Side-chain changes in a nanobody against a bacterial DUF2188 domain-containing protein

The surface this nanobody covers on its target, a bacterial DUF2188 domain-containing protein, takes in the N-terminus, several strands and loops, and the end of a helix. It mixes basic and polar side chains with a few hydrophobic ones.

Target sequence: MARKVYWVKPDTDQWKVEHNNVALSRHNTKSAAVDAGTKVAKDNQPSQLRVMKENGTFDYEYTYGDDPFPPKG

Starting nanobody (VHH): EVQLVESGGGLVQAGGSLRLSCAASGFTFSKHEMGWYRQAPGKQRVVVASILRSGLTAYPDSVKGRFTISRDNAKNTVYLQMNSLKPEDTAVYYCAKDSDIDDDFSHWGQGTQVTVSS

Backbone model:
């Protein structure tokens, strides 16, 4: 089963949770988007949540479910 | 073999509604993310709805509020309810199944034509 990837990205003056280039939800703060993204990733395992910085570059990630080699960073 | 068979397309006046169906077979339907894509002449195939195995749905802004994806795991069927149709919604609509090897969509039906007249 392929690992599903969910992103937390800045989106104008908000933050979005995105999957396969479609926004699942939008939030006023990064922490709210991370909370929502964490829930969707946990509900749809095996998965990975990838989080951007405000400037759009990669920040960190979490891996959920059957991954013996979790992403570093 | 994975099979996806779309139905329900046709000609409809602007402001009207259509309900598309996709009968799926050849895989464990309830474990897979499903989606609807469309392709207008001369354009790339683009996503208009997706539904996760958890039941969570996603829509691009162009159709949000007008289109609703749903699934019936007992019937191995995914649906697209399209309301308030506009001529710009004219396209071939494709049912899609997620890939077994990466986080993308990889299996497609033959498509069903939706034509919205003014």
């Amino acid at each position: 089963m392929a690992r599903k990837v969910y992103w937390v990205k800045p989106d104008t003056d908000q933050w979005k949770v995105e999957h396969n280039n479609v926004a699942l939800s939008r939030h006023n703060t990064k922490s709210a988007a991370v909370d929502a993204g964490t829930k969707v990733a946990k509900d749809n395992q095996p998965s990975q949540l990838r989080v951007m910085k405000e400037n759009g570059t990669f920040d960190y990630e979490y891996t959920y479910g059957d991954d013996p080699f979790p992403p570093k960073g | 073999e994975v099979q996806l068979v779309e139905s329900g397309g046709g000609l409809v006046q602007a402001g009207g509604s259509l309900r598309l169906s996709c009968a799926a077979s050849g895989f464990t339907f309830s474990k897979h993310e499903m989606g609807w894509y469309r392709q207008a002449p001369g354009k790339q195939r683009v996503v208009v709805a997706s539904i996760l195995r958890s039941g969570l749905t996603a829509y691009p802004d162009s159709v949000k509020g007008r289109f609703t994806i749903s699934r019936d795991n007992a019937k191995n069927t995914v649906y697209l309810q399209m309301n308030s149709l506009k001529p710009e919604d004219t396209a071939v609509y494709y049912c899609a199944k997620d890939s077994d090897i990466d986080d993308d969509f990889s299996h497609w039906g033959q498509g069903t034509q939706v034509t919205v007249s003014s």

Numbering runs sequentially along each chain, with no antibody scheme. None of these binders has been made or assayed, so structures and outcomes alike are computed. Each round changes the binder and compares it with the current lead, initially the starting design.

Round 1 is p.Asp103Thr in CDR3. The aspartate rests against target Lys4 and Val5 and hydrogen-bonds to the Val5 backbone. If the binder takes on this change, its engagement with the target is predicted to be severely impaired. The variant has no reliable pose. Threonine is uncharged and branched, and probably cannot reproduce the carboxylate's bond.

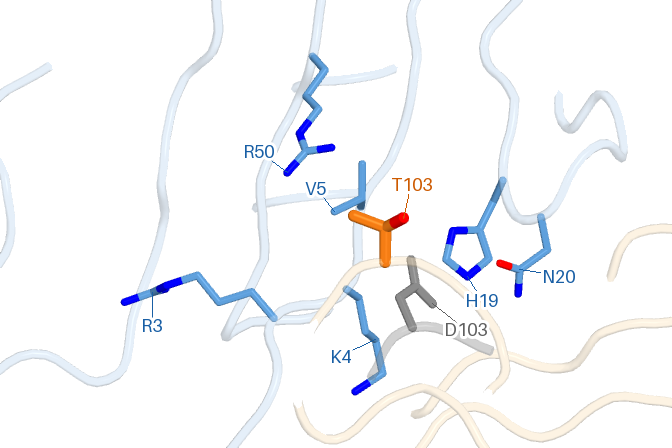
The p.Asp103Thr change, with the old side chain gray, the new one orange, and target Arg3, Lys4, Val5, His19, Asn20 and Arg50 blue. Only one of the repeated predictions is pictured each time, with dashes for its possible hydrogen bonds; only those that persist from model to model count as bonds in the text.

Round 2, p.Asp103Gln, replaces the same contact with target Lys4 and Val5. As a variant of the current lead, it is a far weaker predicted binder. Its placement is uncertain. Glutamine can hydrogen-bond but is longer and neutral, so polarity alone seems insufficient.

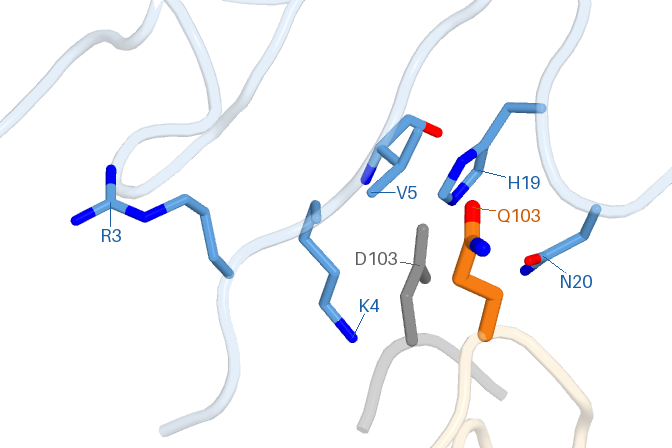
Binder p.Asp103Gln beside target Arg3, Lys4 and Val5.

Round 3 is p.Tyr59His + p.Asp103Glu. The CDR2 tyrosine grazes target Val22 and Ala23, while the aspartate bonds to target Val5. If the pair goes ahead, the current lead is expected to remain much the better binder. No dependable pose emerges. Glutamate keeps the charge, so its extra length may be the trouble, although the histidine could share the blame.

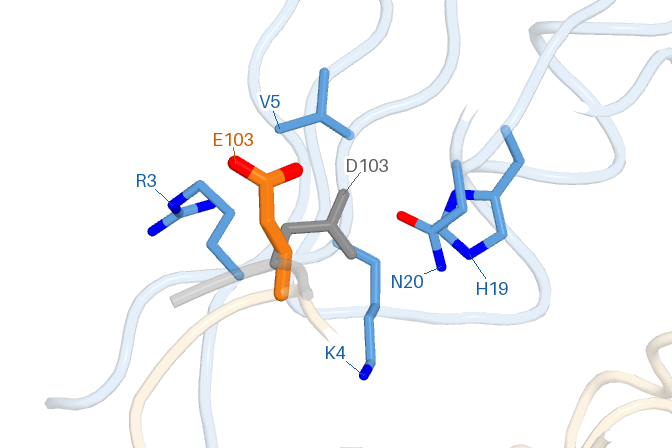
Binder p.Asp103Glu with target Lys4, Val5, His19 and Asn20.

Round 4 is p.Ala58Gly in CDR2, where the alanine sits against target Val22 and Leu24. The substitution enhances predicted affinity and is carried forward. Glycine only brushes target Val22, Ala23 and Leu24, while binder Asp103 gains a hydrogen bond to target Asn20. A more flexible backbone may let the binder settle differently against this strand.

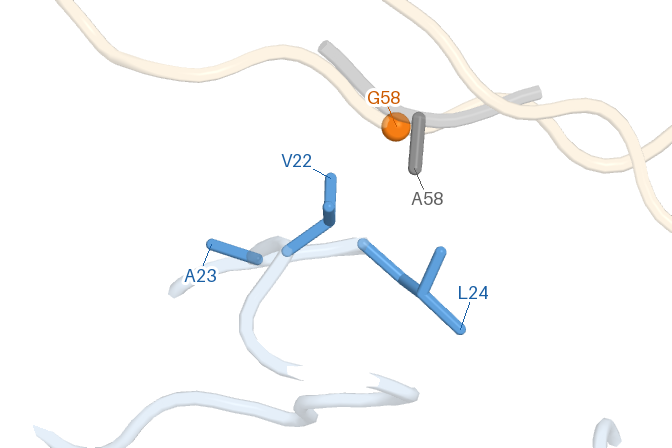
Binder p.Ala58Gly opposite target Val22, Ala23 and Leu24.

Round 5 is p.Asp103Phe. The aspartate now touches target Lys4 and bonds to target Val5 and Asn20. With phenylalanine there, modelled engagement is badly impaired. The binder cannot be placed with confidence, plausibly because a bulky nonpolar ring replaces neither the hydrogen bonds nor the charge.

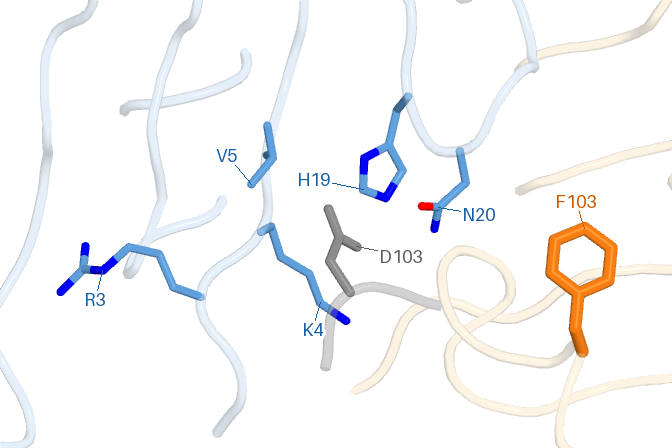
The p.Asp103Phe variant laid onto the earlier design's pose, near target Lys4, Val5 and Asn20.

Round 6 is p.Leu52Asn in CDR2. The leucine nestles against target Tyr6 and Asn44. This variant is computed to bind much more weakly than the current lead. It finds no convincing pose. Asparagine has a similar shape but is polar, which suggests that the target's tyrosine ring needs a hydrophobic partner.

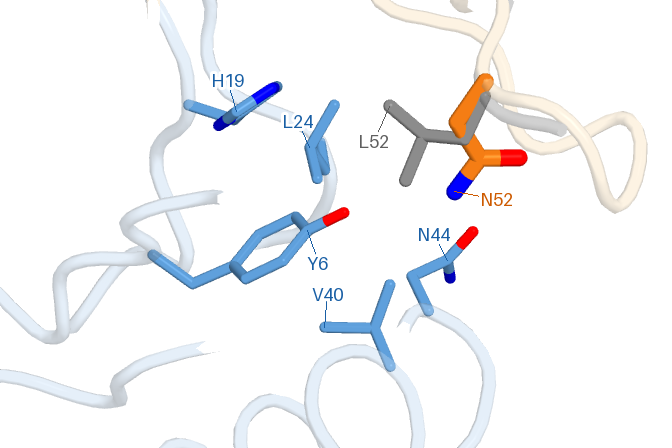
Binder p.Leu52Asn among target Tyr6, Leu24, Val40 and Asn44.

Round 7 is p.Thr57Gly, at a CDR2 residue in faint contact with target Leu24. If it goes ahead, the current lead is predicted to be outperformed by a wide margin, so it is kept alongside Gly58. The new glycine skims target Ala23 and Leu24. Binder Val47 picks up target Asn21, and binder Ser54 loses its backbone hydrogen bond to target Asn44. These contacts hardly explain so large a gain, though adjacent glycines might let CDR2 follow the target strand more comfortably.

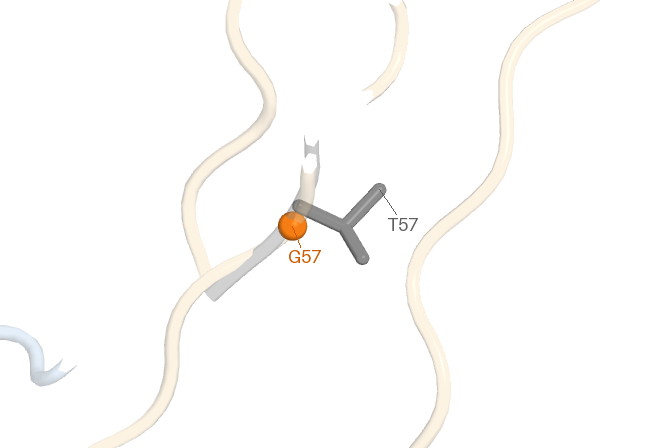
Binder p.Thr57Gly, with no target residue near enough to draw.

Round 8 is p.Gly58Arg + p.Asp103Pro. The glycine lies lightly along target Val22 to Leu24, and the aspartate bonds to target Val5 and Asn20. Together the substitutions sharply reduce predicted affinity. No pose is trustworthy. Losing the aspartate could be enough, given earlier rounds, so arginine's own effect is unknown.

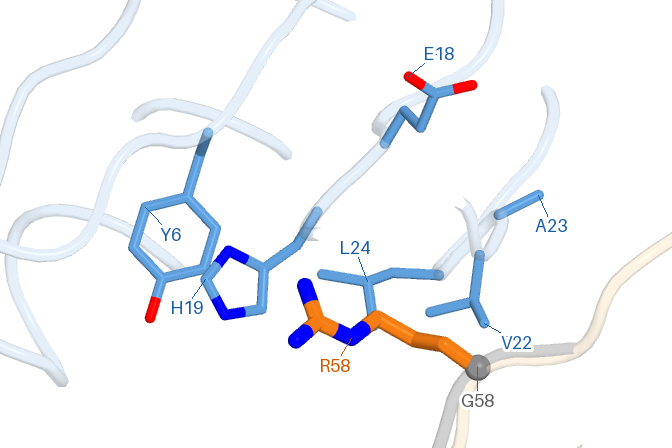
Binder p.Gly58Arg, with the variant laid onto the earlier design's pose, near target His19, Val22, Ala23 and Leu24.

Round 9 is p.Glu33Phe in CDR1. In the current lead, the glutamate forms a salt bridge with target Lys4 and both touches and hydrogen-bonds to target His19. If the binder adopts phenylalanine, engagement is expected to suffer greatly. The ring contacts target Lys4, Tyr6, His19 and Asn44, and binder Asp103 gains a bond to that histidine. Broader packing apparently does not repay the lost polar interactions.

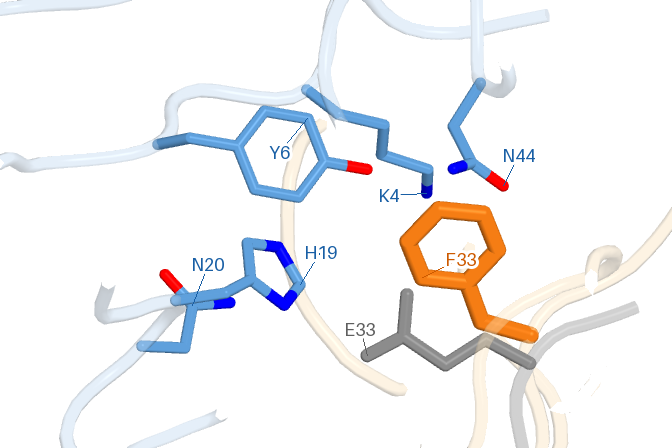
Binder p.Glu33Phe with target Lys4, Tyr6, His19 and Asn44.

Round 10, p.Glu33Ser, shortens the same partner of target Lys4 and His19. The variant is a far weaker binder in the prediction. Serine makes no lasting target contact, and binder Val47 loses target Asn21. Binder Asp103 bonds to target His19 and now uses its backbone to hold target Asn20. Serine presumably lacks both the reach and the charge for the lysine.

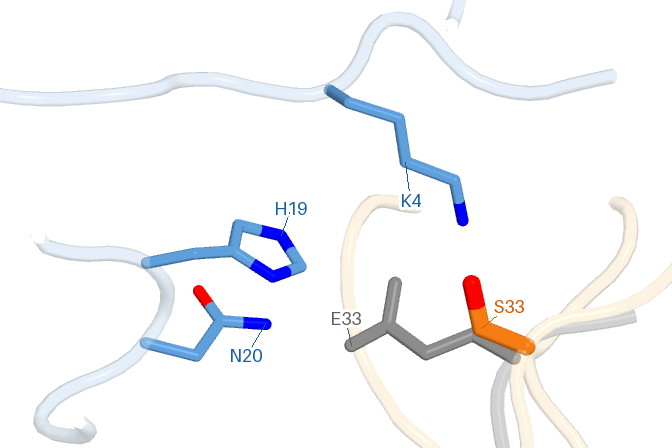
Binder p.Glu33Ser near target Lys4, His19 and Asn20.

Round 11 is p.Gly57Ile + p.Gly58Tyr, replacing both glycines that graze the target strand around Ala23 and Leu24. Should both go in, the current lead stays the better predicted binder by far. The variant has no well-defined pose. Branched isoleucine may restrict the CDR2 backbone, but this round cannot separate the two changes.

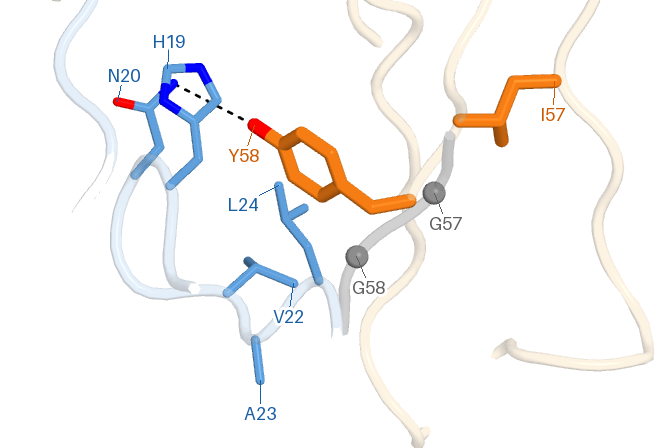
Binder p.Gly57Ile + p.Gly58Tyr by target His19, Asn20, Val22, Ala23 and Leu24.

Round 12 is p.Arg53Lys + p.Tyr59Phe in CDR2. The arginine leans on target Asn44 and bonds to the backbone of target Gln45, while the tyrosine now shares a backbone-to-backbone hydrogen bond with target Ala23. The pair enhances computed affinity, and both are carried forward. The new residues keep those contacts, and binder Ser54 regains its backbone bond to target Asn44. The slimmer lysine may ease the loop's fit, but neither change can be credited alone.

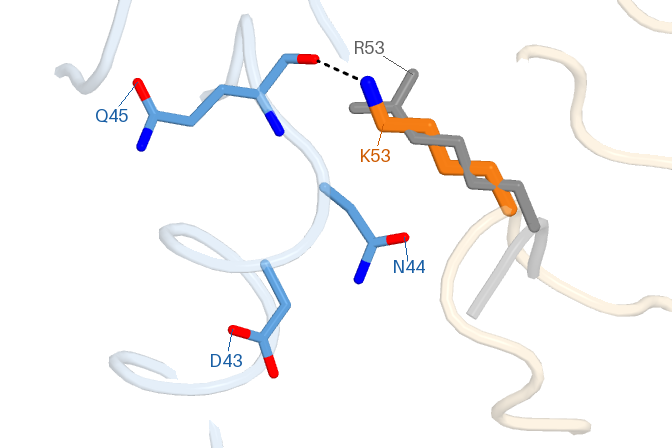
Binder p.Arg53Lys beside target Asp43, Asn44 and Gln45.

Round 13 is p.Glu33Tyr + p.Gly57Leu. The glutamate holds target Lys4 and His19, and the glycine skims target Ala23 and Leu24. If the binder takes on both, predicted engagement is heavily impaired. Its position on the target is unresolved. The missing salt bridge and a stiffer CDR2 could each contribute.

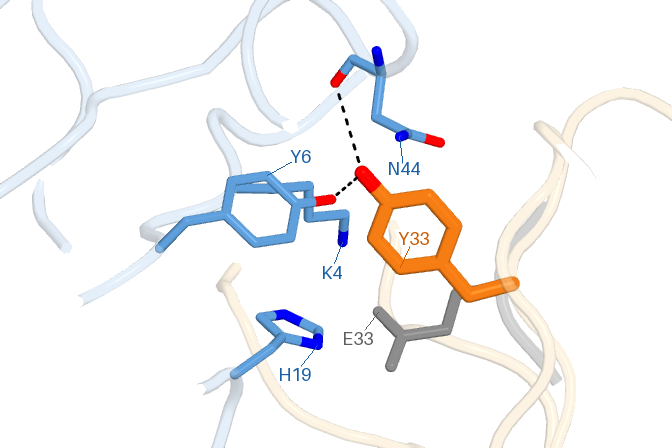
Binder p.Glu33Tyr with target Lys4, Tyr6, His19 and Asn44.

Round 14 is p.Lys53Asn, at the lysine that lies against target Asn44 and bonds to the target's Gln45 backbone. This variant is modelled as a weaker binder than the current lead. Asparagine scarcely reaches Asn44 and loses the bond, probably because it is shorter than either lysine or arginine.

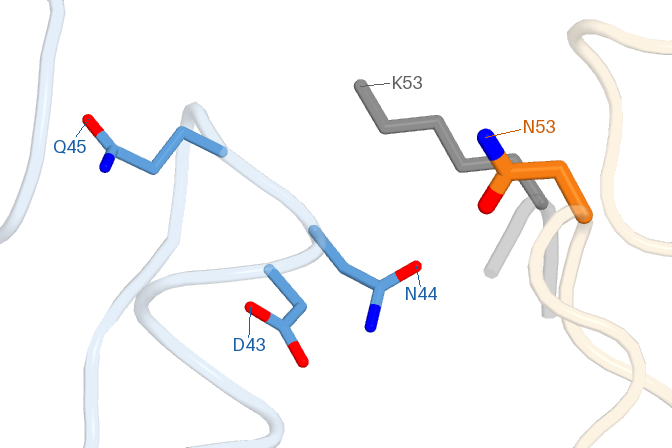
Binder p.Lys53Asn beside target Asp43, Asn44 and Gln45.

Round 15 is p.Glu33His, again at the partner of target Lys4 and His19. If it goes ahead, the current lead is expected to be the better binder. The new histidine bonds to target Tyr6 and touches target Asn44. The backbones of binder Ser99 and Asp102 bond to target Lys4, and binder Asp103 trades target Asn20 for His19. This rearrangement seems to compensate only partly for the salt bridge.

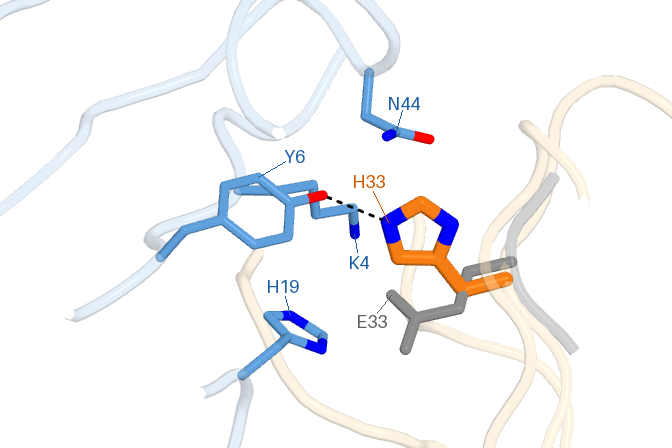
Binder p.Glu33His among target Lys4, Tyr6, His19 and Asn44.

Round 16 is p.Asp100Trp, at a CDR3 residue that just brushes target Met1 and Ala2. The substitution greatly reduces predicted affinity. Tryptophan presses against target Ala2, Lys4, His19 and Asn20, and binder Tyr37 bonds to that asparagine. However, binder Leu52 loses target Tyr6 and Asn44, binder His32 loses target Met1, and binder Asp61 approaches the like-charged target Asp11. The large ring appears to shift the binder at the expense of established contacts.

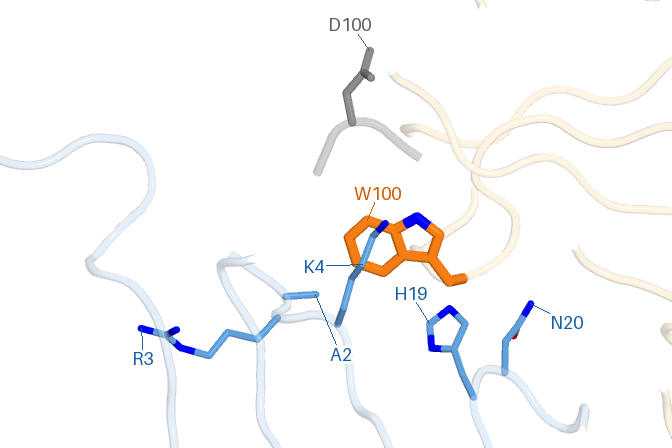
Binder p.Asp100Trp, with the old binder laid onto the new pose, near target Ala2, Lys4, His19 and Asn20.

Round 17 is p.Ser50Ala + p.Phe59Val in CDR2. The serine grazes target Val22, and the phenylalanine's backbone pairs with that of target Ala23. With both adopted, engagement is predicted to be impaired. Alanine sits more firmly on Val22 and the backbone bond survives, so the contacts do not explain the loss, and either change could be responsible.

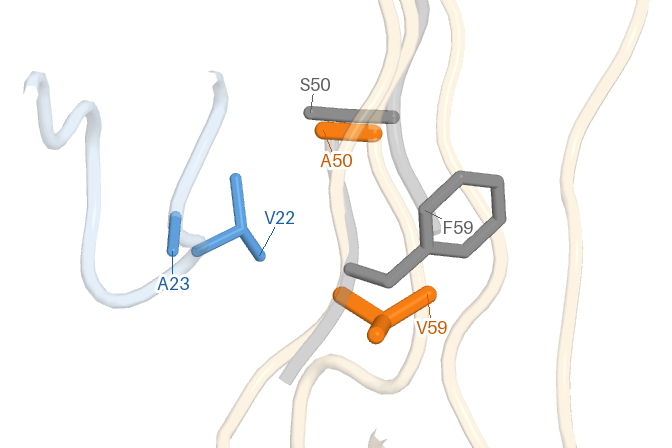
Binder p.Ser50Ala + p.Phe59Val opposite target Val22 and Ala23.

Round 18 is p.Lys31Tyr + p.Gly58Tyr. The CDR1 lysine has slight contact with target Met1, as the glycine does with target Val22 to Leu24. The variant is predicted to be about as effective a binder as the current lead, which stays in place. Binder Tyr31 rests on target Met1, and binder Tyr58 covers target His19, Asn20, Val22 and Leu24. It bonds to Asn20, as does binder Tyr37. Meanwhile, binder His32, Glu33 and Val47 lose packing against target Met1, His19 and Val22, respectively. Gains and losses may cancel, and tolerance of Tyr58 here casts suspicion on the isoleucine in round 11.

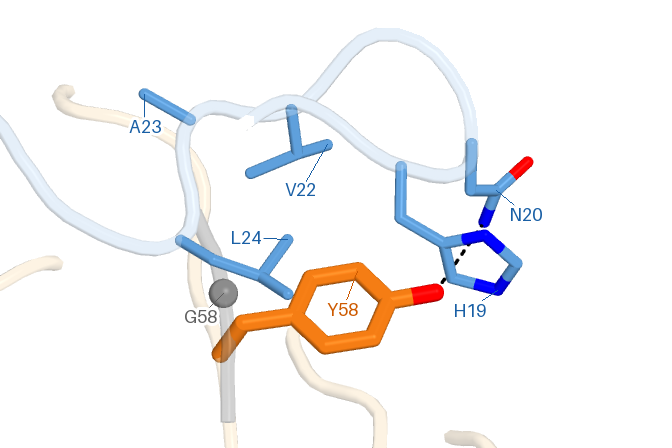
Binder p.Gly58Tyr with target His19, Asn20, Val22, Ala23 and Leu24.

Round 19 is p.Glu33Leu, replacing the carboxylate that engages target Lys4 and His19. If it goes ahead, the current lead remains the better predicted binder. Leucine only lies against Lys4, while binder Asp103 adds contacts with target His19 and Asn20. As with the other replacements here, the missing negative charge is the likely cost.

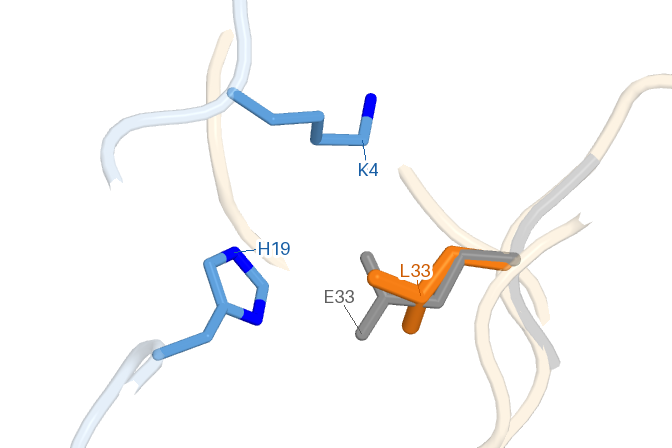
Binder p.Glu33Leu near target Lys4 and His19.

The best design overall comes from round 12 and carries p.Arg53Lys + p.Thr57Gly + p.Ala58Gly + p.Tyr59Phe. It is predicted to bind far better than the start, with a confidently modelled interface.

Final sequence: EVQLVESGGGLVQAGGSLRLSCAASGFTFSKHEMGWYRQAPGKQRVVVASILKSGLGGFPDSVKGRFTISRDNAKNTVYLQMNSLKPEDTAVYYCAKDSDIDDDFSHWGQGTQVTVSS

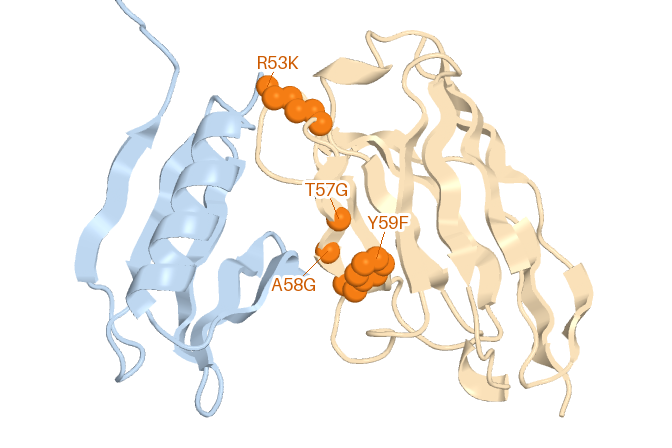
The whole final complex, with the target pale blue, the binder pale orange, and side chains that differ from the start as orange spheres.

For this target, the predictions favor acidic side chains facing its Lys4, His19 and Asn20. Binder Glu33 and Asp98 form salt bridges with the lysine, and binder Asp103 bonds to target Asn20 and the Val5 backbone. Every variant lacking Glu33 or Asp103 fares worse, while Asp98 is never varied.

In CDR2 they favor hydrophobic Leu52 against target Tyr6 and a long hydrogen-bond donor, lysine or arginine, at binder position 53. Binder Ser54 bonds to target Asn44, binder Leu56 covers target Leu24 and Val40, and the binder's Phe59 backbone pairs with target Ala23. Nearby, framework Asp61 forms a salt bridge with target Arg26. Glycine is preferred at binder positions 57 and 58, although tyrosine at 58 is tolerated alongside Tyr31.

The predictions argue against trading the binder's carboxylates for extra packing, putting asparagine at 52 or 53, placing tryptophan at 100 and, probably, adding bulk at 57. On this surface, matched charge and an adaptable backbone appear to count for more than additional contact.